# An antibody Fv against an XRE family transcriptional regulator

The target was an XRE family transcriptional regulator from Eubacteriales.

Target sequence: MSLSIELAIKKYLADRGIRQSFVSEKCGFTKQKMYAITSGKQKVTADEYGLICEAVGVPYDYFYNAVSDNNVL

Starting Fv, with heavy (H:) and light (L:) chains each numbered sequentially: VH: EVQLVQSGAEVKKPGESLRISCKGSGYTSDEYTVEWVRQMPGKGLEWMGDIIPLIDVSTYSPSFQGHVTISADKSISTAYLQWSSLKASDTAMYYCARSPLYRNPDGYYWGQGTLVTVSS VL: DIVMTQTPLSLPVTPGEPASISCKSSQSLVDEDDGDVMLTWYLQKPGQSPQLLIYWASNRASGVPDRFSGSGSGTDFTLKISRVEAEDVGVYYCQNRILEPHTFGQGTKLEIK

Backbone model:
């Protein structure tokens, strides 16, 4: 069973105590957009993914590697 | 068919601990949220918080933060609502509800409720 | 937190006549990316769990009769019952689903008079 990119992002933020509002502000997202992505309501686009990675300071392949390895989370 | 079955009614005294459960069946996806809702006697519905069992991440309404714990055991499709120290004001009906994570919420189902009575 | 305000809180109706319930939110419930209106309506019949009636402000859930309709966008929403039947008695709730906490309105008790 594979974990979606969106849920991997949600777990990463929750585990580190990073507020979604902090990330949405850095990305230029509305709170609604950020919530929709992390709640699994909406798929993250490539551009949105890149902005999230920059906002939290991880490489652009971080969450793809996380779900591919099945050992993050 | 999706079903949520909650644990039975509880009668408790102030200061006691309690954990009630919500067991789901009939799901075709493991990407879902379980929410807890309080209904005090004669009152309306209050959203307490939720959990995404797949990733073990819970969120609380500010009114309930620090008073209750929401948890889950995904291996048995069960979510829990827990108090470490009950108050008389916790007397209420407690519902669980389960929704899919994606756009179509037409899989939003409720448990039958668990009546919790806290009195001396 | 988003405050959801329902009016009226009590709604006595004669069977066969229409009923209308208002719900207002303190913030927009429109998802800015796709335009979906993240408002949900429930009915709680006497002695029962709530049940889903309407999602996305206007979409009827499976099995819900077409006499129920929802409308509205932004912060103002309406649930209408075109011809009230005895089985429609209960408490109707609106709920914000745009952001957590997913707050409910106070409820509207629909009664047969």
């Amino acid at each position: 069973m594979s974990l979606s990119i969106e849920l991997a992002i949600k777990k990463y933020l929750a585990d580190r105590g990073i507020r979604q509002s902090f990330v949405s502000e850095k990305c230029g997202f509305t709170k609604q957009k950020m919530y929709a992505i992390t709640s699994g309501k909406q798929k993250v686009t490539a551009d949105e993914y890149g902005l999230i990675c920059e906002a939290v300071g991880v490489p652009y392949d971080y969450f793809y590697n996380a779900v591919s390895d099945n050992n993050v989370l | 068919e999706v079903q949520l079955v909650q644990s039975g009614a509880e009668v408790k005294k102030p200061g006691e601990s309690l954990r009630i459960s919500c067991k789901g069946s009939g799901y075709t996806s493991d990407e879902y949220t379980v929410e807890w809702v309080r209904q005090m006697p004669g009152k309306g519905l209050e959203w307490m918080g939720d959990i995404i069992p797949l990733i073990d991440v819970s969120t609380y309404s500010p009114s309930f933060q620090g008073h209750v714990t929401i948890s889950a055991d995904k291996s048995i499709s069960t979510a829990y609502l827990q108090w470490s120290s009950l108050k008389a004001s916790d007397t209420a009906m407690y519902y669980c509800a389960r929704s899919p994570l994606y756009r179509n919420p037409d899989g939003y189902y409720w448990g039958q409720g668990t009546l919790v009575t806290v009195s001396s | 937190d988003i405050v959801m305000t329902q009016t009226p809180l009590s709604l006595p109706v004669t069977p066969g006549e229409p009923a209308s319930i208002s719900c207002k939110s303190s913030q927009s419930l429109v998802d800015e990316d796709d335009g979906d209106v993240m408002l949900t309506w429930y009915l709680q019949k006497p002695g029962q769990s709530p049940q889903l009636l309407i999602y996305w402000a206007s979409n009827r859930a499976s099995g819900v009769p077409d006499r129920f309709s929802g409308s509205g966008s932004g912060t103002d929403f309406t649930l209408k019952i075109s011809r009230v039947e005895a089985e429609d008695v209960g408490v109707y709730y609106c709920q914000n689903r745009i952001l957590e906490p997913h707050t409910f309105g106070q409820g509207t008790k629909l009664e047969i008079k």

All structures and binding outcomes described here were predicted by computation, not measured.

## CDR-H3, CDR-L1 and the target's Gly40 loop

The first mutant carried H:Y102N in CDR-H3, where H:Tyr102 rested against target Gly40. Predicted affinity fell sharply, and the starting Fv remained the working design. No reliable binding mode emerged. Glycine leaves the backbone exposed, and a broad ring may have covered it better than a short amide could.

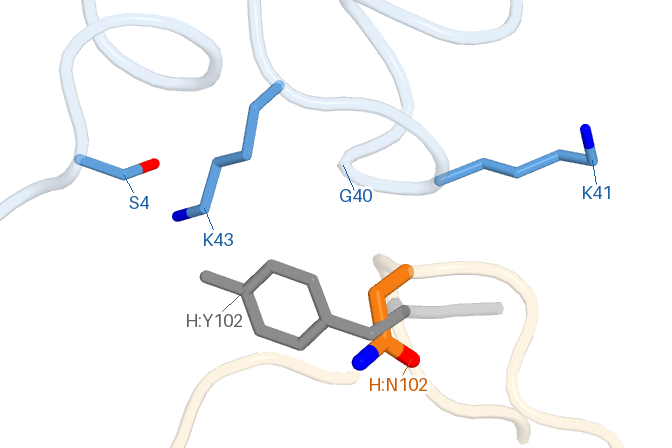
H:Y102N overlaid on the earlier pose, with the old side chain gray, the new one orange, and target Ser4, Gly40, Lys41 and Lys43 blue. In every panel, a dashed line is a polar contact in that particular model; only those that persist from model to model count as bonds in the text.

L:D33R reversed a charge in CDR-L1. L:Asp33 had formed a salt bridge with target Lys33 and a hydrogen bond with Gln42, but lay close to the similarly charged Glu48. Predicted affinity rose, and this mutant became the working design. The arginine still bonded to Gln42, reached the backbone of Lys43 and formed a salt bridge with Glu48. Nearby, L:Glu32 gained a hydrogen bond to target Thr30, and L:Asp34 one to Gln42. Turning repulsion from Glu48 into attraction probably outweighed the lost bridge to Lys33.

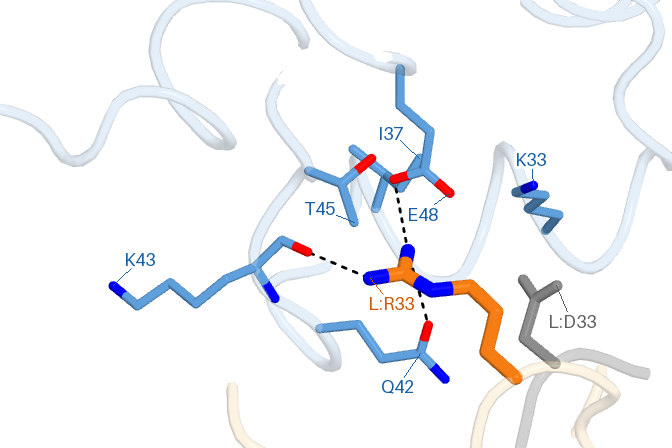
L:D33R with target Lys33, Gln42, Lys43 and Glu48.

The next mutant combined H:Y102F, which removed the hydroxyl from the ring beside target Gly40, with L:R33D, which withdrew the arginine from Gln42, Lys43 and Glu48. It ranked far lower and could not be placed with confidence. This sequence was simply the starting Fv with H:Phe102, and the starting Fv did have a defined pose. The hydroxyl therefore seemed to matter, although the working design's contacts did not show why.

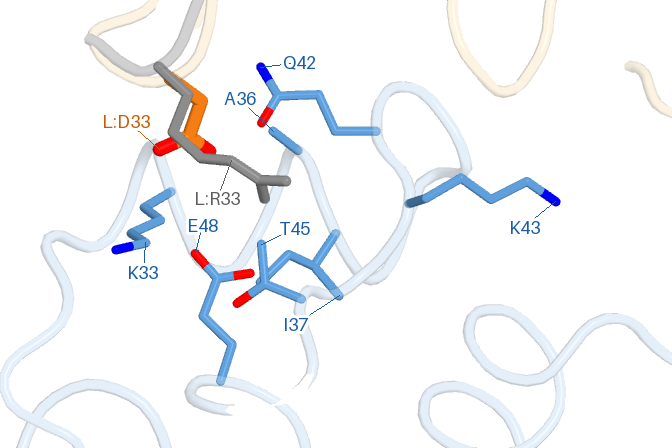
L:R33D overlaid on the earlier pose, with target Lys33, Gln42, Lys43 and Glu48.

H:D30T and L:E32D were then made together. H:Asp30 in CDR-H1 had no lasting contact with the target, while L:Glu32 touched and hydrogen-bonded to target Thr30. Predicted affinity increased, and both changes entered the working design. H:Thr30 only grazed target Met1, but the shorter L:Asp32 formed a salt bridge with Lys33 and a hydrogen bond with Gln42. The backbone of H:Ile55 also gained a hydrogen bond to target Lys11. Giving Lys33 an acidic partner again was a plausible benefit, but neither change was tested alone.

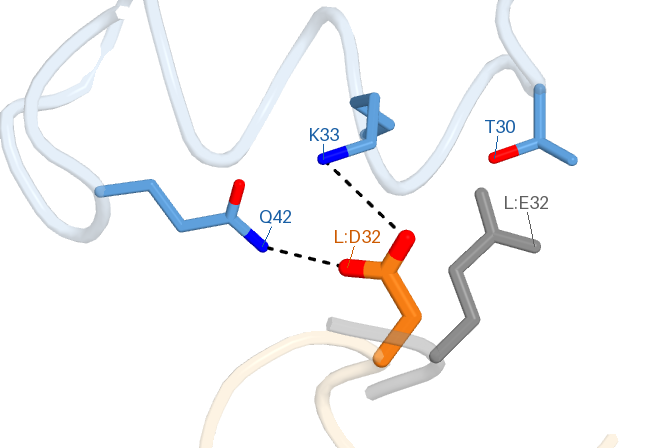
L:E32D with target Thr30, Lys33 and Gln42.

## Contacts around target Lys41 and Leu3

H:L54E placed an acid in CDR-H2, where H:Leu54 lay against target Leu3, and L:D34L removed an acid that paired with target Lys41. Predicted affinity was much lower, with no dependable model of the complex. Each change broke a chemical match, one hydrophobic and one electrostatic, so either could have been responsible.

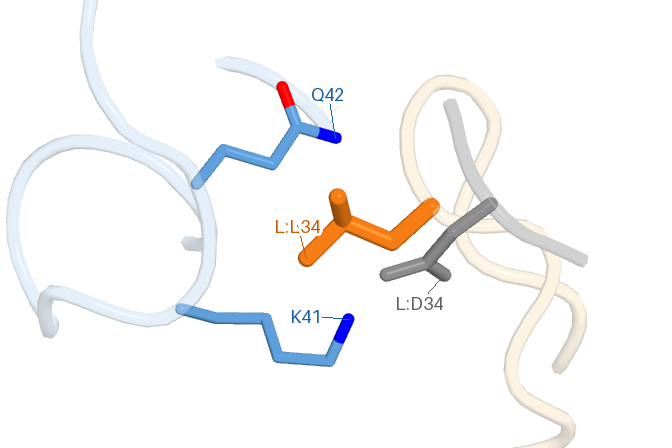
L:D34L overlaid on the earlier pose, with target Lys41 and Gln42.

L:M38E replaced a CDR-L1 methionine that leaned on target Lys41. The change was predicted to be deleterious. The glutamate did form a salt bridge with Lys41, and the backbone of L:Arg97 gained a hydrogen bond to the same lysine. However, L:Asp31 and L:Asp34 both lost their bridges to it. The new acid apparently drew Lys41 away from its existing partners, while giving up the methionine's nonpolar contact.

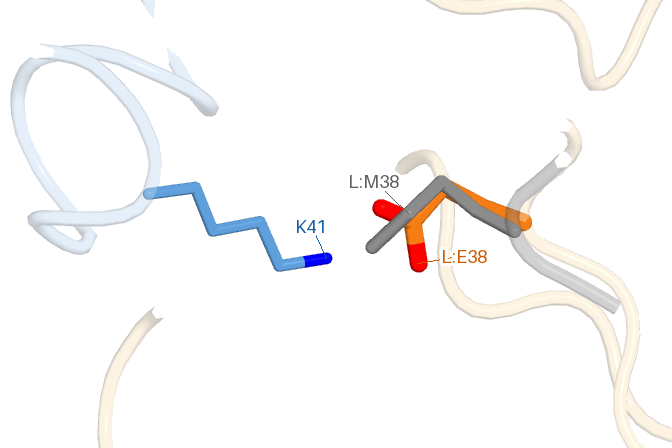
L:M38E with target Lys41.

H:Y102K exchanged the tyrosine, by now only lightly touching target Gly40, for a flexible positive side chain. Predicted affinity dropped steeply, and the Fv had no well-defined position on the target. Asparagine, phenylalanine and lysine had all fared badly here, suggesting a need for both ring and hydroxyl. So faint a contact did not explain the effect; the tyrosine may also have helped shape CDR-H3.

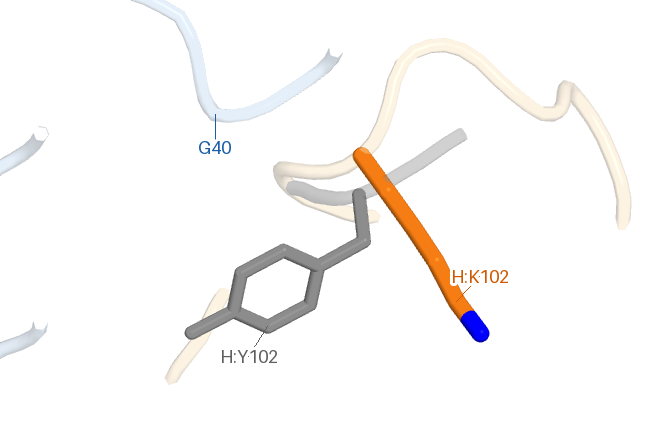
H:Y102K overlaid on the earlier pose, with target Gly40.

Another mutant paired L:D34L, at the aspartate bridging to target Lys41, with L:R97I in CDR-L3, where the arginine brushed target Tyr35. It ranked lower than the working design. L:Leu34 made no persistent contact, and L:Ile97 only skimmed Tyr35 and Lys41. H:Ile52 picked up a contact with target Leu7, but L:Asp31 lost its bridge to Lys41 and L:Arg33 its hydrogen bond to Gln42. A loosened polar network in CDR-L1 was the likely cost, though the two changes were not separated here.

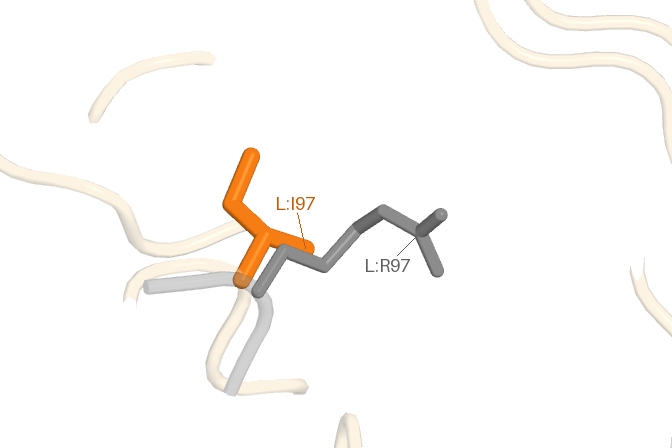
L:R97I, with no target residue near enough to be drawn.

## The light-chain loops and the target's Lys31 helix

L:L99D altered a CDR-L3 leucine that sat against target Lys31 and Tyr35. Predicted affinity decreased greatly. The aspartate still touched both residues and even added a salt bridge with Lys31. An exposed salt bridge often gains little, because both charges must shed water to form it. Leucine probably suited the tyrosine ring and the lysine's hydrocarbon stem much better.

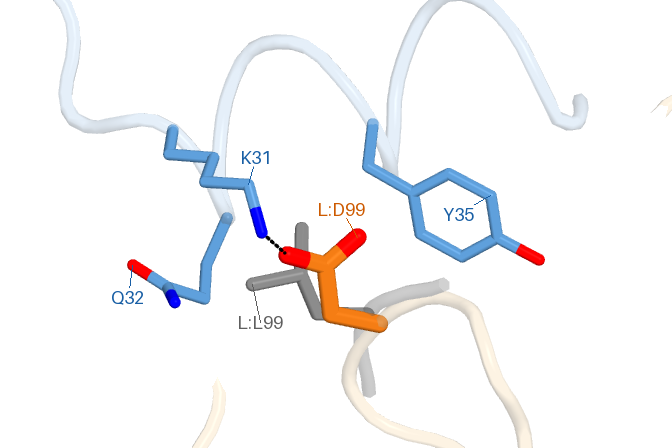
L:L99D with target Lys31, Gln32 and Tyr35.

L:D31F put an aromatic ring in place of an aspartate that bridged to target Lys41 and hydrogen-bonded to Gln42. This was predicted to be strongly deleterious. The phenylalanine settled against Ala36 and Lys41 but could make neither polar interaction. L:Asp34 also lost its bridge to Lys41, and L:Arg33 its bond to Gln42. L:Asp31 thus appeared to help hold its neighbors in place.

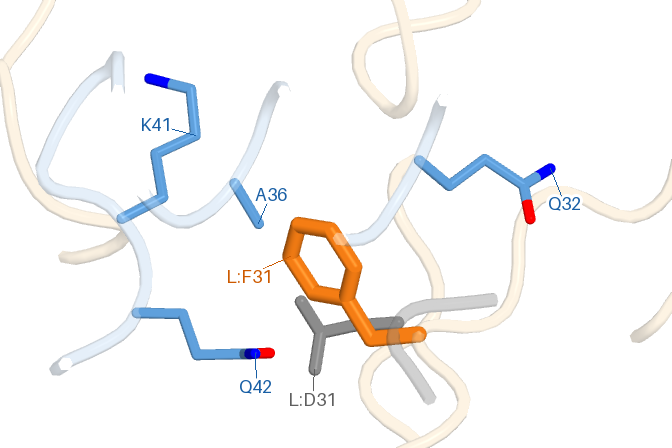
L:D31F with target Gln32, Ala36, Lys41 and Gln42.

H:L54E and L:M38E together introduced acids where H:Leu54 met target Leu3 and L:Met38 met target Lys41. Predicted affinity fell a long way. L:Glu38 again bridged to Lys41 as L:Asp31 let go, and H:Glu54 hardly reached Leu3. The heavy chain gained contacts with target Leu7 and a hydrogen bond from H:Tyr102 to Ser4, but H:Ile55 lost its backbone bond to Lys11 and H:Val57 left Lys10. The loss exceeded that from L:M38E alone, suggesting that a charge beside Leu3 carried its own penalty.

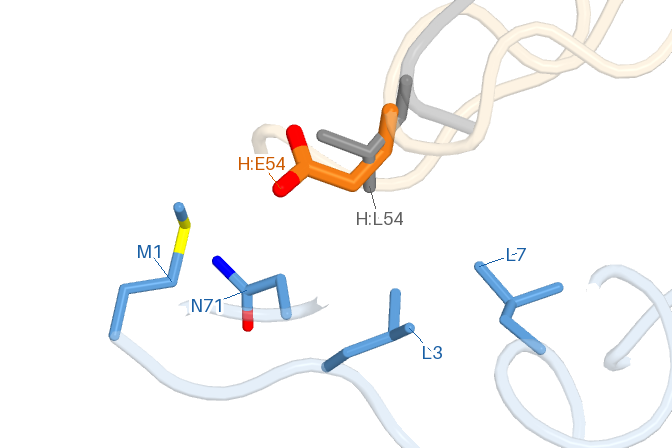
H:L54E with target Met1, Leu3, Leu7 and Asn71.

L:D34L was next made on its own, removing that aspartate's salt bridge to target Lys41. The mutant ranked far below the working design. The leucine touched Gln42, while L:Asp31 and L:Asp36 also lost their bridges to Lys41. These aspartates seemed to hold the lysine as a group. The milder loss in the earlier pairing with L:R97I hinted that the isoleucine had partly compensated, for reasons the contacts left unclear.

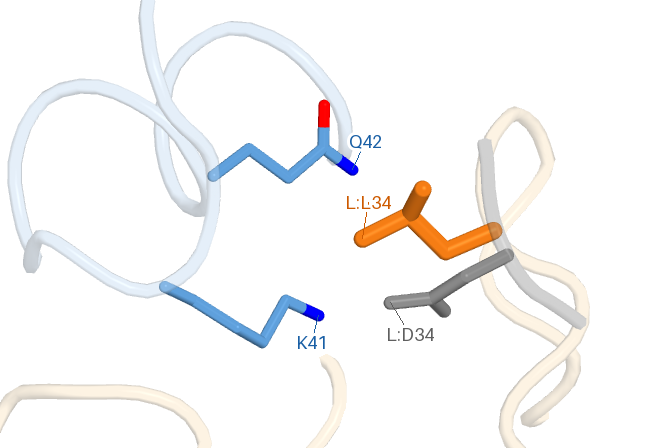
L:D34L with target Lys41 and Gln42.

L:D31F was then combined with L:R33D. L:Asp31 had engaged target Lys41 and Gln42, and L:Arg33 had bonded to Gln42, the Lys43 backbone and Glu48, despite lying near the positive Lys33. Predicted affinity was far lower. L:Phe31 lay against Gln32 and Ala36, L:Asp33 kept only a faint contact with Gln42, and L:Asp34 and L:Asp36 lost their bridges to Lys41. A closer contact between H:Thr30 and target Met1 evidently did not make up for the disrupted CDR-L1 network.

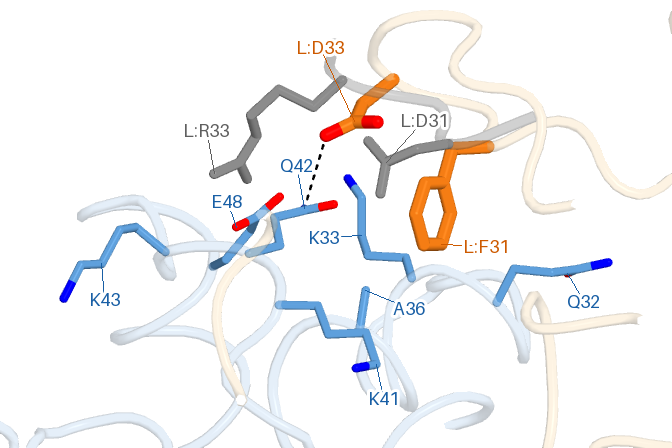
L:D31F and L:R33D with target Gln32, Ala36, Lys41, Gln42 and Glu48.

## CDR-H2 and the target's Lys10 helix

H:I52K and H:Y102K introduced two lysines, one where H:Ile52 of CDR-H2 rested on target Lys10, the other where H:Tyr102 grazed Gly40. The pair was predicted to be highly deleterious, and no convincing complex formed. H:Y102K had done as much alone, so this mutant revealed little about H:Ile52.

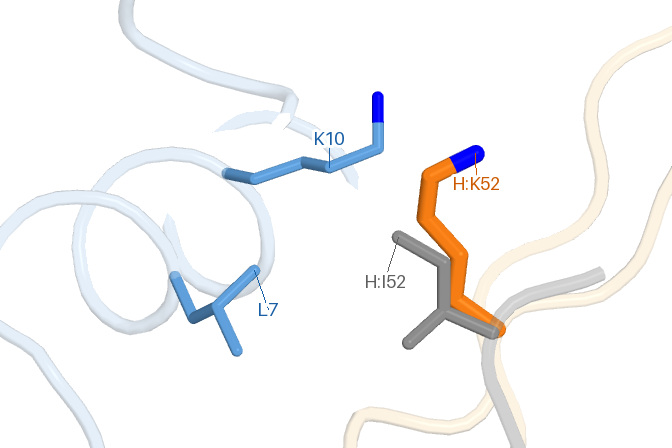
H:I52K overlaid on the earlier pose, with target Leu7 and Lys10.

A further mutant joined H:I52K, at the contact with target Lys10, to L:D31F, at the aspartate bound to Lys41 and Gln42. Predicted affinity decreased sharply, and the binding mode became uncertain. L:D31F alone had been costly but had kept a defined pose, which suggested that the lysine did additional harm.

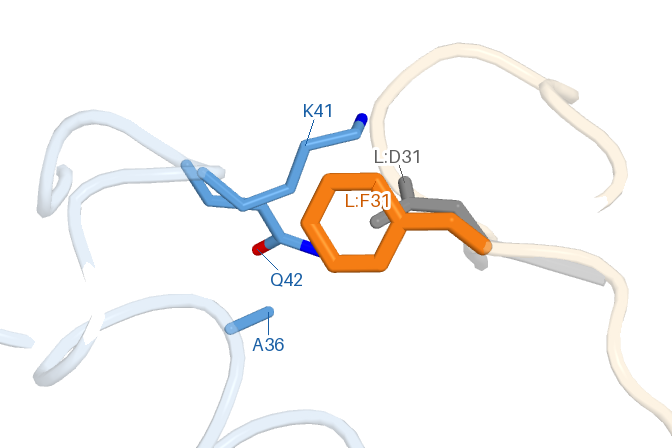
L:D31F overlaid on the earlier pose, with target Ala36, Lys41 and Gln42.

H:I52K was also made singly, replacing only the isoleucine against target Lys10. It ranked much lower, again without a trustworthy pose. Isoleucine could lie along the nonpolar stem of Lys10, whereas a lysine probably brought repulsion from a helix carrying both Lys10 and Lys11.

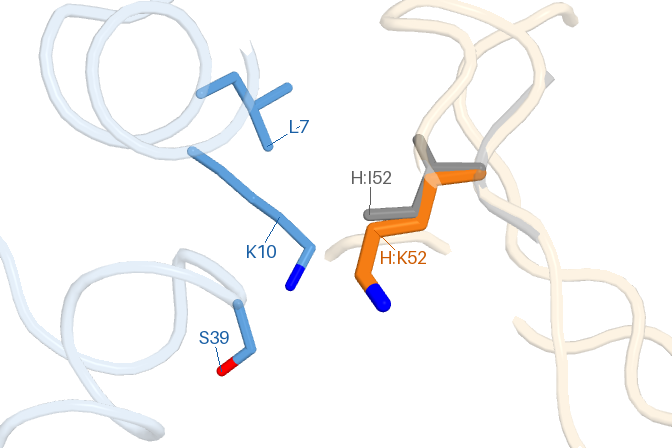
H:I52K overlaid on the earlier pose, with target Leu7, Lys10 and Ser39.

## CDR-H3 and CDR-L3

H:P100I changed a CDR-H3 proline with no regular target contact, and L:L99D changed the leucine against target Lys31 and Tyr35. Predicted affinity fell markedly. H:Ile100 likewise stayed off the target, while H:Glu31 gained a contact with Leu7. L:Asp99 bridged to Lys31 but no longer lay against Tyr35. Since L:L99D alone had caused a large loss, it could account for this one, leaving the effect of H:P100I unknown.

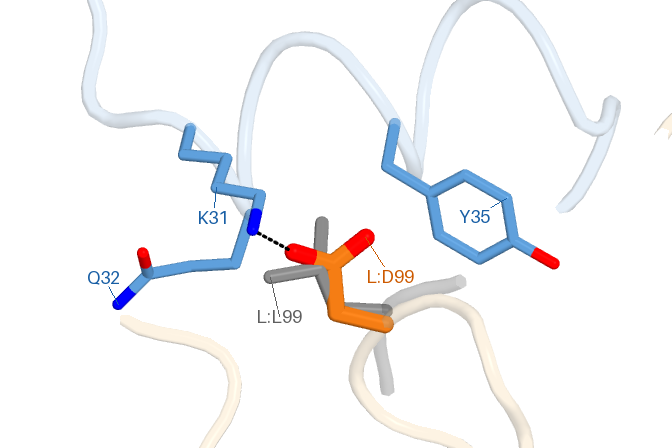
L:L99D with target Lys31, Gln32 and Tyr35.

## The interface as a whole

The best design carried H:D30T, L:E32D and L:D33R. Its predicted affinity was far higher than that of the starting Fv, and its interface was modelled with moderate confidence.

Final sequence: VH: EVQLVQSGAEVKKPGESLRISCKGSGYTSTEYTVEWVRQMPGKGLEWMGDIIPLIDVSTYSPSFQGHVTISADKSISTAYLQWSSLKASDTAMYYCARSPLYRNPDGYYWGQGTLVTVSS VL: DIVMTQTPLSLPVTPGEPASISCKSSQSLVDDRDGDVMLTWYLQKPGQSPQLLIYWASNRASGVPDRFSGSGSGTDFTLKISRVEAEDVGVYYCQNRILEPHTFGQGTKLEIK

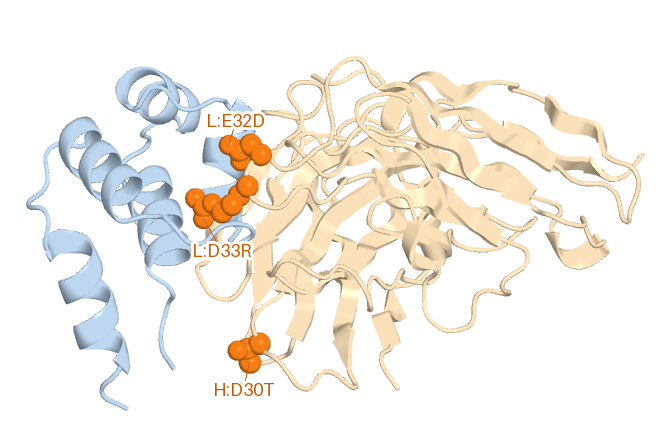
The final complex, with the target pale blue, the Fv pale orange, and side chains that differ from the start as orange spheres.

The predictions favored a precise arrangement of charges in CDR-L1. Aspartates at L:31, L:34 and L:36 held target Lys41, with the uncharged L:Met38 alongside. L:Asp32 paired with target Lys33, and L:Arg33 reached Glu48 and the Lys43 backbone, while target Gln42 shared hydrogen bonds with this loop.

Elsewhere, the favored side chains were largely nonpolar. H:Ile52, H:Leu54, H:Ile55, H:Val57 and H:Leu101 covered target Leu3, Leu7, Lys10, Lys11 and Ala14. L:Leu99 lay against target Lys31 and Tyr35, with L:His102 hydrogen-bonding to the tyrosine, though that histidine was never varied. At H:102, tyrosine was preferred to every alternative tried, despite its light contact.

The predictions argued against hydrophobic replacements for L:Asp31 or L:Asp34, and against charges at H:52, L:38, L:99 and probably H:54. On this lysine-rich surface, a new salt bridge was not favored when it displaced existing partners or sacrificed a nonpolar contact.